Scientist: How does a small helical binder grip a site where greasy side chains lie among charged ones, and loops and strands expose backbone groups that want hydrogen bonds? The target is the putative damage-inducible protein DinB from Pseudomonadota.

Target sequence: MSFTPAFAHLAADNQWMNRKLYNAAAVLPDEALMQHRGAFFGSLFGTLSHLVVADTLWLQRLAQHPPGFATLQAVAALPQPTALDQLPCTTLAELTDLRALLDDTLTQFCAALQPAQLAEPFDYASTKGVRSRKLLGEVLQHIFNHQTHHRGQASTLFSQMGIDIGATDLLLLLPNVA

Starting 70-residue minibinder: QLTRGQRPLRRPLVRLAARSIRLVRENSGGASPKGKRDIAEIIREIREAAREPTLAAMRRIGWLLAELFF

Predicted structure:
């Protein structure tokens, strides 16, 4: 089985869902966006910020994997996150620009991946220096699983505010086959 | 007079702490952190949080794990 169609679908789903969430966020007053609501990262803005920070850090780690990835270089040039609850910026407009860059990067990266690369051992260190060696494909699975998890937290916060963000199922992007 | 039944979080918290410490040990067999929090200190903080069976303790342990592996 080729994994490249699967990850391309996950990247497209990620981009589509982020457009929905950020469009819904854009109609909120800043106070509502920033209000602490008891979520793991506090507010809606904190939850969306964590996704940006986590994706930035993972793509920067992947950019260091030999022999390198041309598709990751724009993200590799961003400031490196140092804390899981870091706010990479102070406005939703700035966060939206970062999210769009990350989503475009994920799409291009997944489209350029070769199946053999998914089975390569990938070395990285956490921000606390804990070293790990995992299969690159399993790290990529984690990135998309992590996105879905925290988007679920964000969608719950929207629902509690009375905002319906619509369908969120990857299934809707999957083509029927003959 | 007080029983374990008056602290419904005690058993889940003990399990969370034990699993968290196991996870830390299993995934920290590599190089020592460079000027970052010591792995032994994080294990100590997990044990300290687990001394009181509260929801805050469970959240603290989750945060320590997320912070360590981020």
């Amino acid at each position: 089985m080729s994994f490249t169609p699967a990850f391309a679908h996950l990247a497209a789903d990620n981009q589509w869902m982020n457009r929905k969430l950020y469009n819904a966020a854009a109609v909120l007053p800043d106070e509502a966006l920033m209000q602490h609501r008891g979520a793991f990262f506090g507010s809606l803005f904190g939850t969306l910020s964590h996704l940006v920070v986590a994706d930035t850090l993972w793509l920067q780690r992947l950019a260091q994997h030999p022999p390198g990835f041309a598709t990751l270089q724009a993200v590799a040039a961003l400031p490196q996150p140092t804390a899981l609850d870091q706010l990479p910026c102070t406005t939703l407009a700035e966060l939206t620009d970062l999210r769009a860059l990350l989503d475009d990067t994920l799409t291009q990266f997944c489209a350029a991946l070769q199946p053999a690369q998914l089975a390569e051992p990938f070395d990285y260190a956490s921000t606390k220096g804990v070293r790990s060696r995992k299969l690159l494909g399993e790290v990529l699975q984690h990135i998309f699983n992590h996105q879905t998890h925290h988007r679920g937290q964000a969608s719950t916060l929207f629902s509690q505010m009375g905002i319906d963000i619509g369908a969120t199922d990857l299934l809707l992007l999957l083509p029927n086959v003959a | 007079q007080l029983t374990r039944g008056q602290r419904p979080l005690r058993r889940p918290l003990v399990r969370l702490a034990a699993r968290s410490i196991r996870l830390v040990r299993e995934n920290s067999g590599g190089a020592s952190p460079k000027g970052k929090r010591d792995i032994a200190e994080i294990i100590r903080e997990i044990r300290e949080a687990a001394r009181e069976p509260t929801l805050a303790a469970m959240r603290r342990i989750g945060w320590l794990l997320a912070e360590l592996f981020f």

Colleague: Every structure and binding outcome here comes from a model, and none is measured. At the start, the binder's third helix lays W63 against target F40, F41, L84 and D85, while R59 hydrogen-bonds to the F40 backbone. The binder's terminal F70 nestles among target V53, A54, L57, A83, L84 and T127, and its backbone hydrogen-bonds to R61 and T127. Each design is compared with the template, the best one so far.

Scientist: What does A31I/R59M/L68Y do?

Colleague: Predicted affinity is lower. Binder A31, in a loop, grazes target G129 in the template, and on the third helix R59 and L68 hydrogen-bond to F40 and S126. Methionine cannot replace arginine's side-chain bond, but the model cannot place this design reliably, and no single mutation can be blamed.

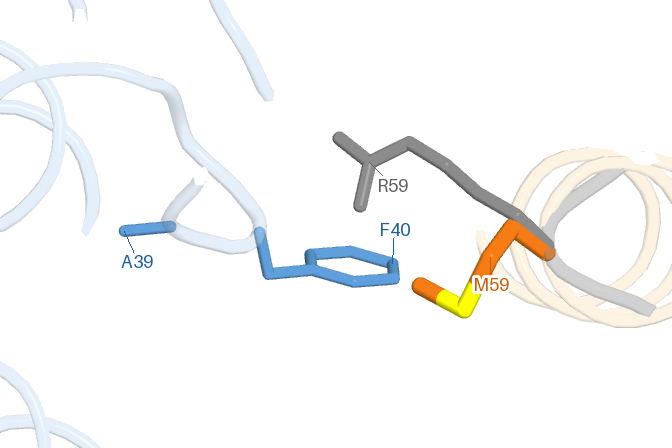
R59M near target A39 and F40, overlaid on the earlier pose, with the old side chain gray, the new one orange and target residues blue. Throughout, dashed lines are the polar contacts of just the one model drawn; some don't hold up in repeat predictions, and the text doesn't count them.

Scientist: And L23F, in the binder's first helix?

Colleague: It is predicted to be advantageous, and becomes the template. The leucine has no lasting contact with the target, whereas phenylalanine rests against V130, as binder S28 now does too. The larger ring probably reaches a nonpolar patch of this strand that leucine misses.

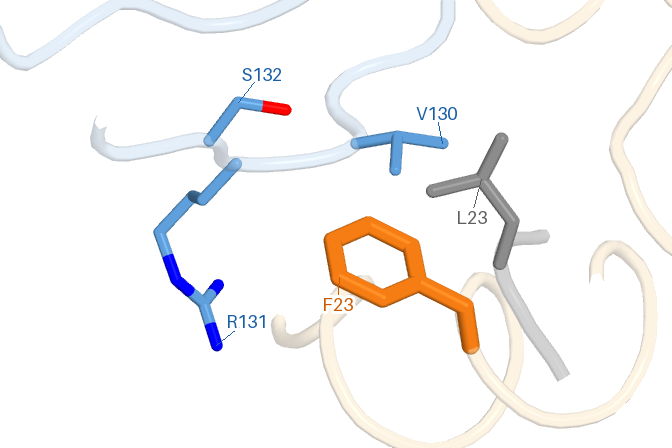
L23F with target V130, R131 and S132, the old binder overlaid on the new pose.

Scientist: What about F70L, at the binder's tip?

Colleague: Predicted affinity is much lower. The template's ring touches target H50, V53, A54, L57, A83, L84 and T127. Leucine is also hydrophobic but smaller, so it may fill this pocket too loosely in this setting, though no dependable pose emerges to show that.

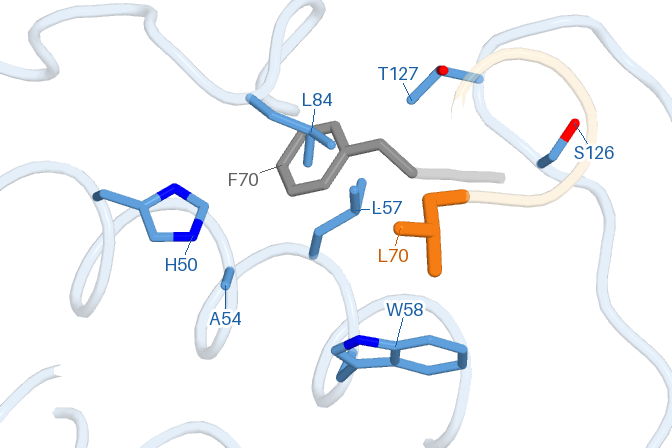
F70L among target residues including H50, A54, L57 and L84.

Scientist: How does F23H/V24A/F70L fare?

Colleague: The combination is predicted to be damaging. Binder F23 and V24 both lean on target V130, and the mutations make one more polar and the other shorter, while also shrinking the terminal side chain. The binding arrangement is uncertain, so their shares cannot be separated.

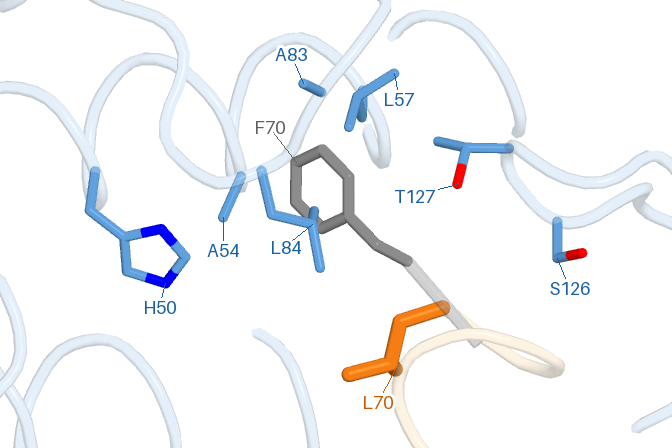
F70L with target H50, L57, A83 and L84.

Scientist: And F23H by itself?

Colleague: That gives lower predicted affinity, with no trustworthy pose. Histidine keeps a flat ring, but its nitrogens prefer water or hydrogen-bond partners, which the side chain of target V130 cannot supply. I infer that ring shape alone is insufficient.

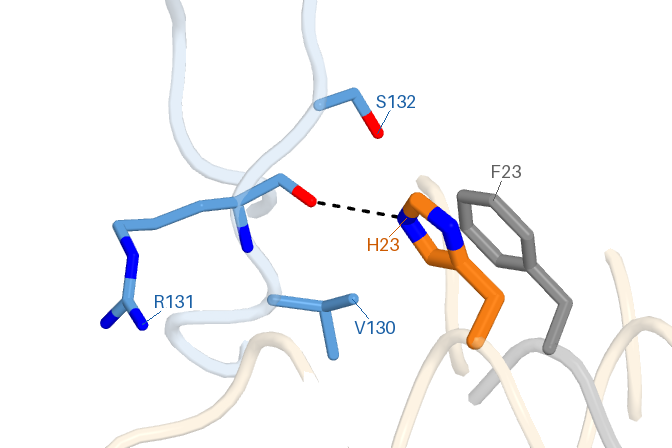
F23H beside target V130, R131 and S132.

Scientist: What happens with A66P, in the third helix?

Colleague: It is predicted to be severely damaging. The alanine only brushes target L84, so there is little direct contact to lose. Proline lacks the amide hydrogen a helix needs and may distort the stretch between binder W63 and F70, although the model settles on no clear complex.

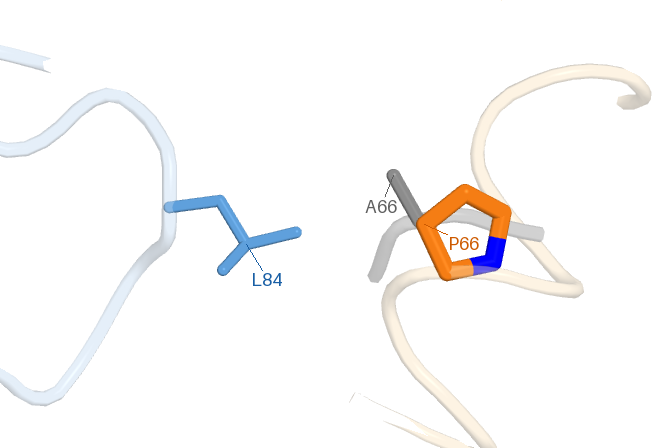
A66P next to target L84.

Scientist: And A66D?

Colleague: Predicted affinity is much higher, and this becomes the template. Aspartate only skims target F40 and L84, which hardly explains the gain. Elsewhere, binder D38 in the second helix forms a salt bridge with target K128, and A31 settles against G129. Binder S28 and F69 loosen from V130, and I42 from K128. The benefit may come from this shift in seating.

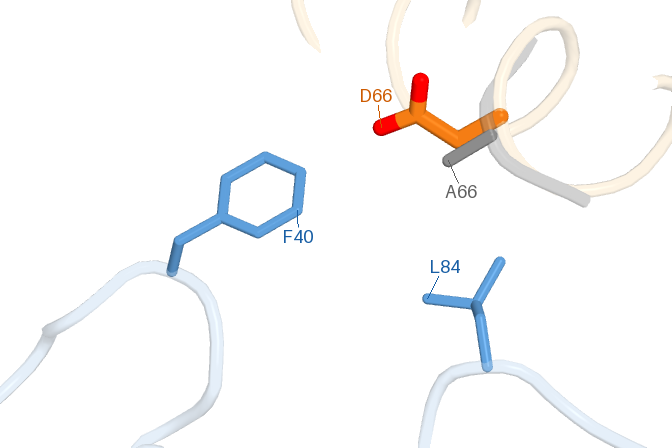
A66D with target F40 and L84.

Scientist: What does F70L do on this template?

Colleague: Predicted affinity is far lower. Phenylalanine here contacts target V53, A54, L57, A83 and L84, and the leucine design cannot be positioned with confidence. Aspartate at binder position 66 is apparently not enough to accommodate the smaller side chain.

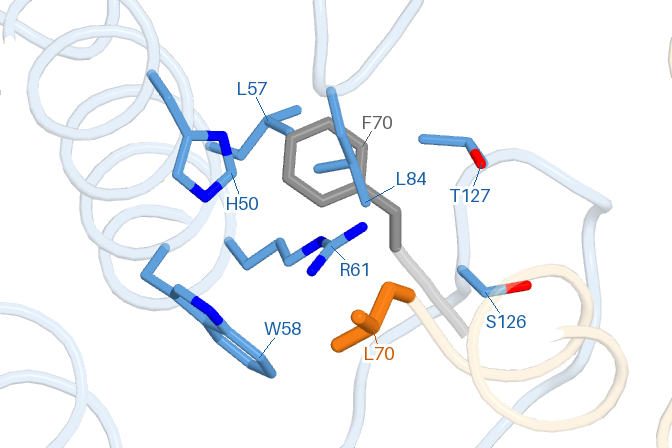
F70L near target H50, L57, R61 and L84.

Scientist: How about F23R/F69E/F70L?

Colleague: Together they are predicted to be highly damaging. Arginine puts a charge where binder F23 meets target V130, and glutamate replaces a third-helix ring that lightly touches S126 and V130. The pose is unresolved, and since F70L alone is already costly, this says little about either charge.

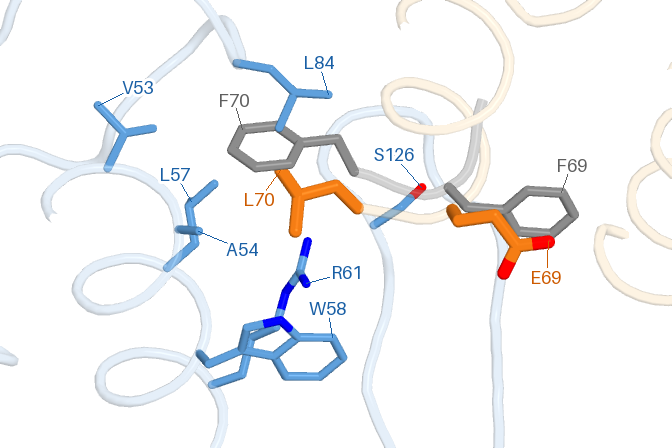
F70L and F69E with target V53, L57, R61 and S126.

Scientist: What about R4P, near the start of the first helix?

Colleague: Predicted affinity is sharply lower. Neither residue holds on to the target, yet binder F23 and V24 leave V130, and N27 loses its backbone-to-backbone hydrogen bond with target R131. Binder E67 and L68 instead meet K128, with L68 also on V130. Proline may disturb the helix, but the contacts do not show how the effect travels.

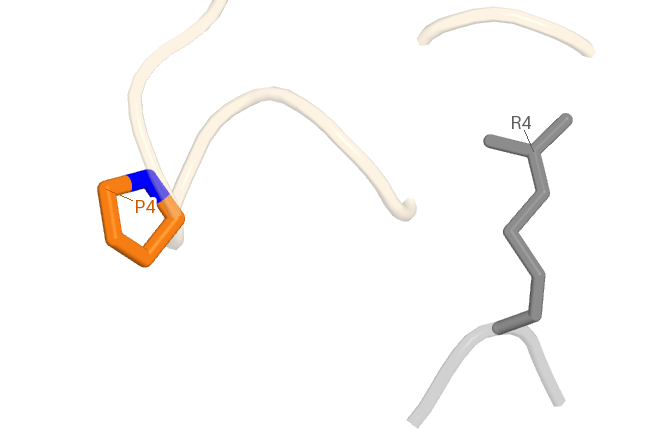
R4P, the old binder overlaid on the new pose, with no target residue close enough to draw.

Scientist: And F23Q/L68R/F69R?

Colleague: This set is predicted to be very damaging. In the template, binder F23 lies on target V130, the L68 backbone bonds to S126, and F69 grazes both. Three hydrophobic side chains become polar or charged, and the arginines might be repelled by target K128. Without a reliable pose, that remains conjecture.

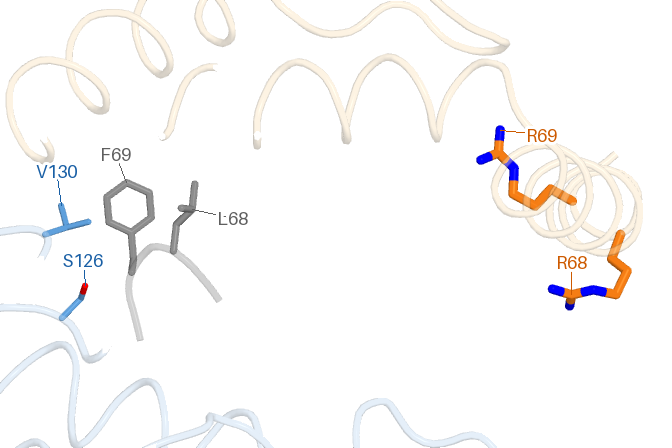
L68R and F69R near target S126 and V130, overlaid on the earlier pose.

Scientist: What does V14L do, in the first helix?

Colleague: It leaves predicted affinity much lower. Neither valine nor leucine engages the target, but binder F23 and V24 again lose V130, and the bond from N27 to R131 goes. Binder L68 and F69 take over V130, and L68 also meets K128. Perhaps the extra bulk alters how the binder's helices fit together.

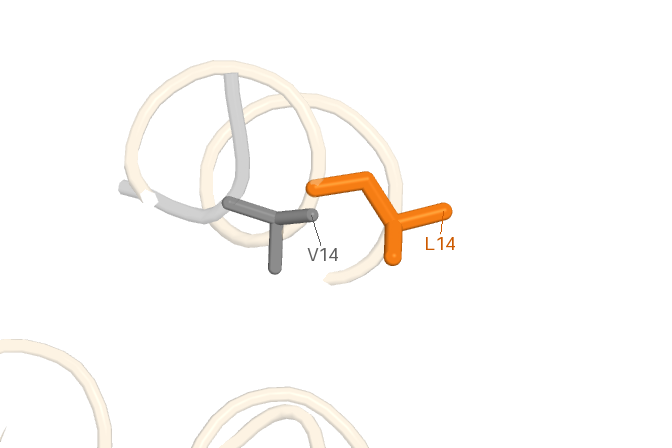
V14L, the old binder overlaid on the new pose, with no target residue in drawing range.

Scientist: And F23Y?

Colleague: The mutation is predicted to be strongly damaging. Tyrosine fails to keep phenylalanine's contact with target V130. Binder V24, N27 and A31 also let go of that strand, while L68 and F69 move onto V130. As with histidine, a polar group on the ring seems ill suited to this spot.

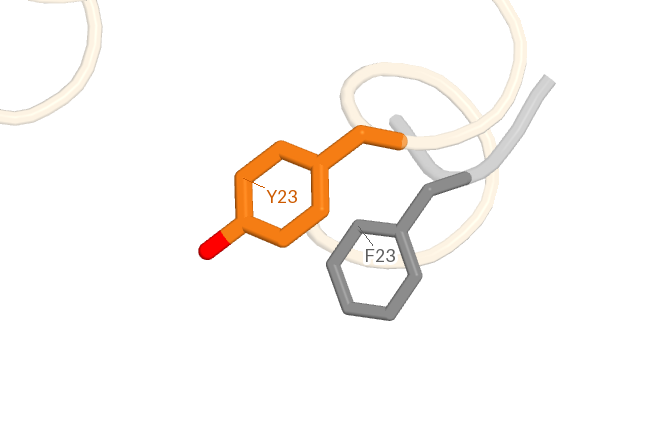
F23Y, the old binder overlaid on the new pose, with no target residue near enough to show.

Scientist: What about F70Y?

Colleague: Predicted affinity is far lower, and the model offers no convincing placement. Phenylalanine's neighbours, target V53, A54, L57, A83 and L84, are nonpolar. The added hydroxyl may crowd them or be buried without a partner.

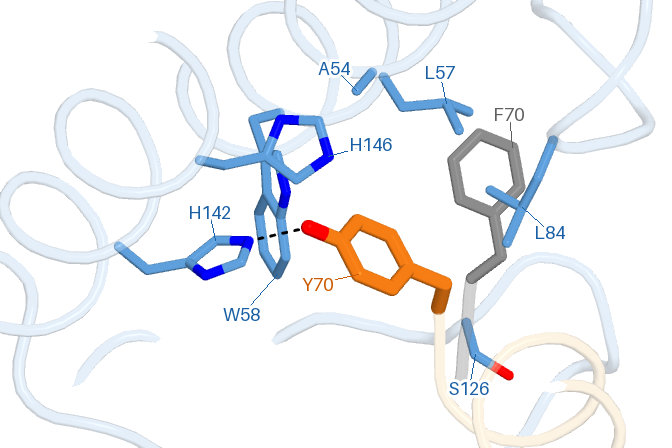
F70Y with target A54, L57, L84, H142 and H146.

Scientist: How does I42K, in the second helix, turn out?

Colleague: It is predicted to be heavily damaging. Isoleucine just reaches target K128, while lysine makes no stable contact. Binder F23, V24 and N27 lose their hold on V130 and R131, despite a new backbone bond from G30 to R131 and L68 contacts with K128 and V130. Charge repulsion or poorer packing within the binder could be responsible.

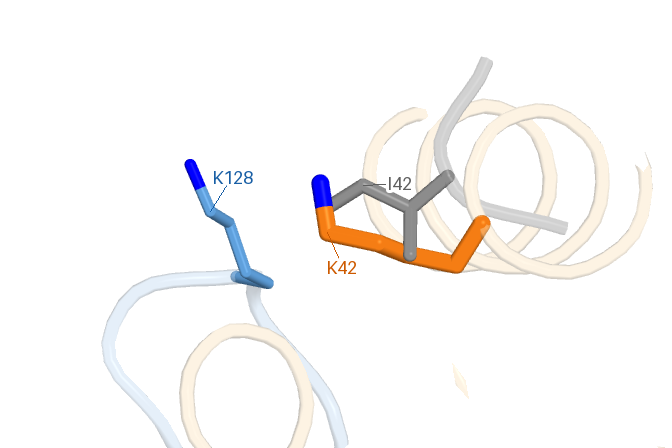
I42K beside target K128.

Scientist: And A31V/D38Y/F69N?

Colleague: Predicted affinity is much lower. Binder V31 only grazes target G129 and R131, where alanine sits snugly on G129. Y38 still touches K128 but cannot form aspartate's salt bridge, N69 skims R61 and S126, and F23 loses V130. The missing charge pair is a plausible cause, but it is not isolated.

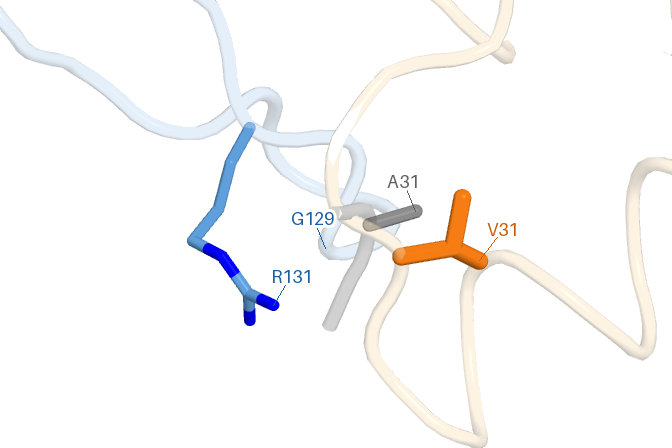
A31V with target G129 and R131, the old binder overlaid on the new pose.

Scientist: What does E41R/G62A/F70L do?

Colleague: Predicted affinity is higher, so all three mutations are kept. In the third helix, binder A62 lies against target F40, which glycine does not engage, and alanine also favors helix formation. Binder R59 gains packing with F40, and D66 with L84, while E67 leaves L84 and L68 loses its bond to S126. L70 touches target L57, A83, L84 and T127 and keeps the backbone bonds, but gives up V53 and A54. In the second helix, R41 brings a like charge near target K128, where glutamate has no steady contact, so it offers no obvious benefit. Since F70L alone is costly, E41R, G62A or both presumably change its setting.

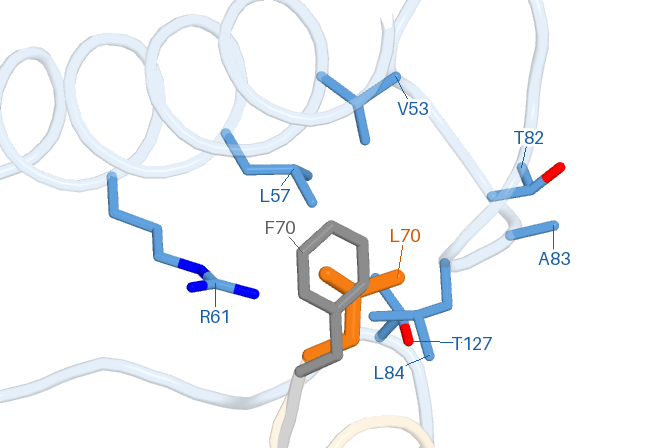
F70L among target L57, R61, A83, L84 and T127.

Scientist: Which design is best overall?

Colleague: That last one, carrying L23F/E41R/G62A/A66D/F70L. Its modelled interface is confident, and its predicted affinity is much higher than at the start.

Final sequence: QLTRGQRPLRRPLVRLAARSIRFVRENSGGASPKGKRDIARIIREIREAAREPTLAAMRRIAWLLDELFL

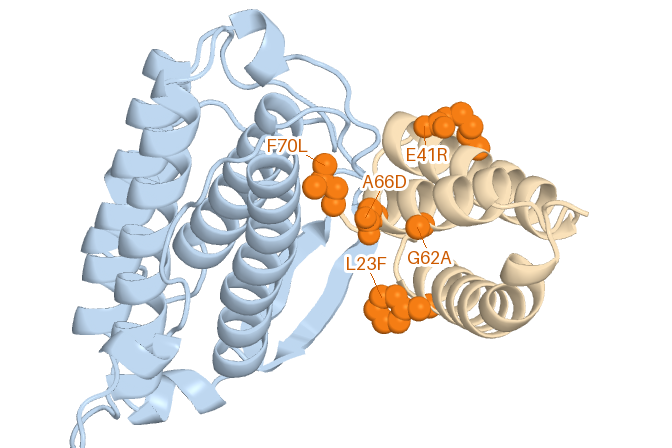
The whole final complex, with the target pale blue, the binder pale orange and side chains that differ from the start as orange spheres.

Scientist: So what does this target want from a binder?

Colleague: The predictions favor covering several patches at once. Along the target's strand, they favor a nonpolar ring at binder position 23, with V24 and I39 also on V130, the N27 backbone bonded to R131, small A31 against G129, and acidic D38 paired with K128. Around target F40 and L84, they favor bulky W63, small A62 and R59 donating hydrogen bonds to the loop backbone. Aspartate is preferred at 66, for reasons its own contacts leave unclear.

Binder position 70 needs a hydrophobic side chain against target L57, A83 and L84, with backbone bonds to R61 and T127. Phenylalanine suits the earlier templates, and leucine is favored only alongside E41R/G62A. The predictions argue against polar groups at 23, tyrosine at 70, lysine at 42 and proline at 4 or 66. They also call for care away from the interface, where even V14L can cost the modelled hold on the strand.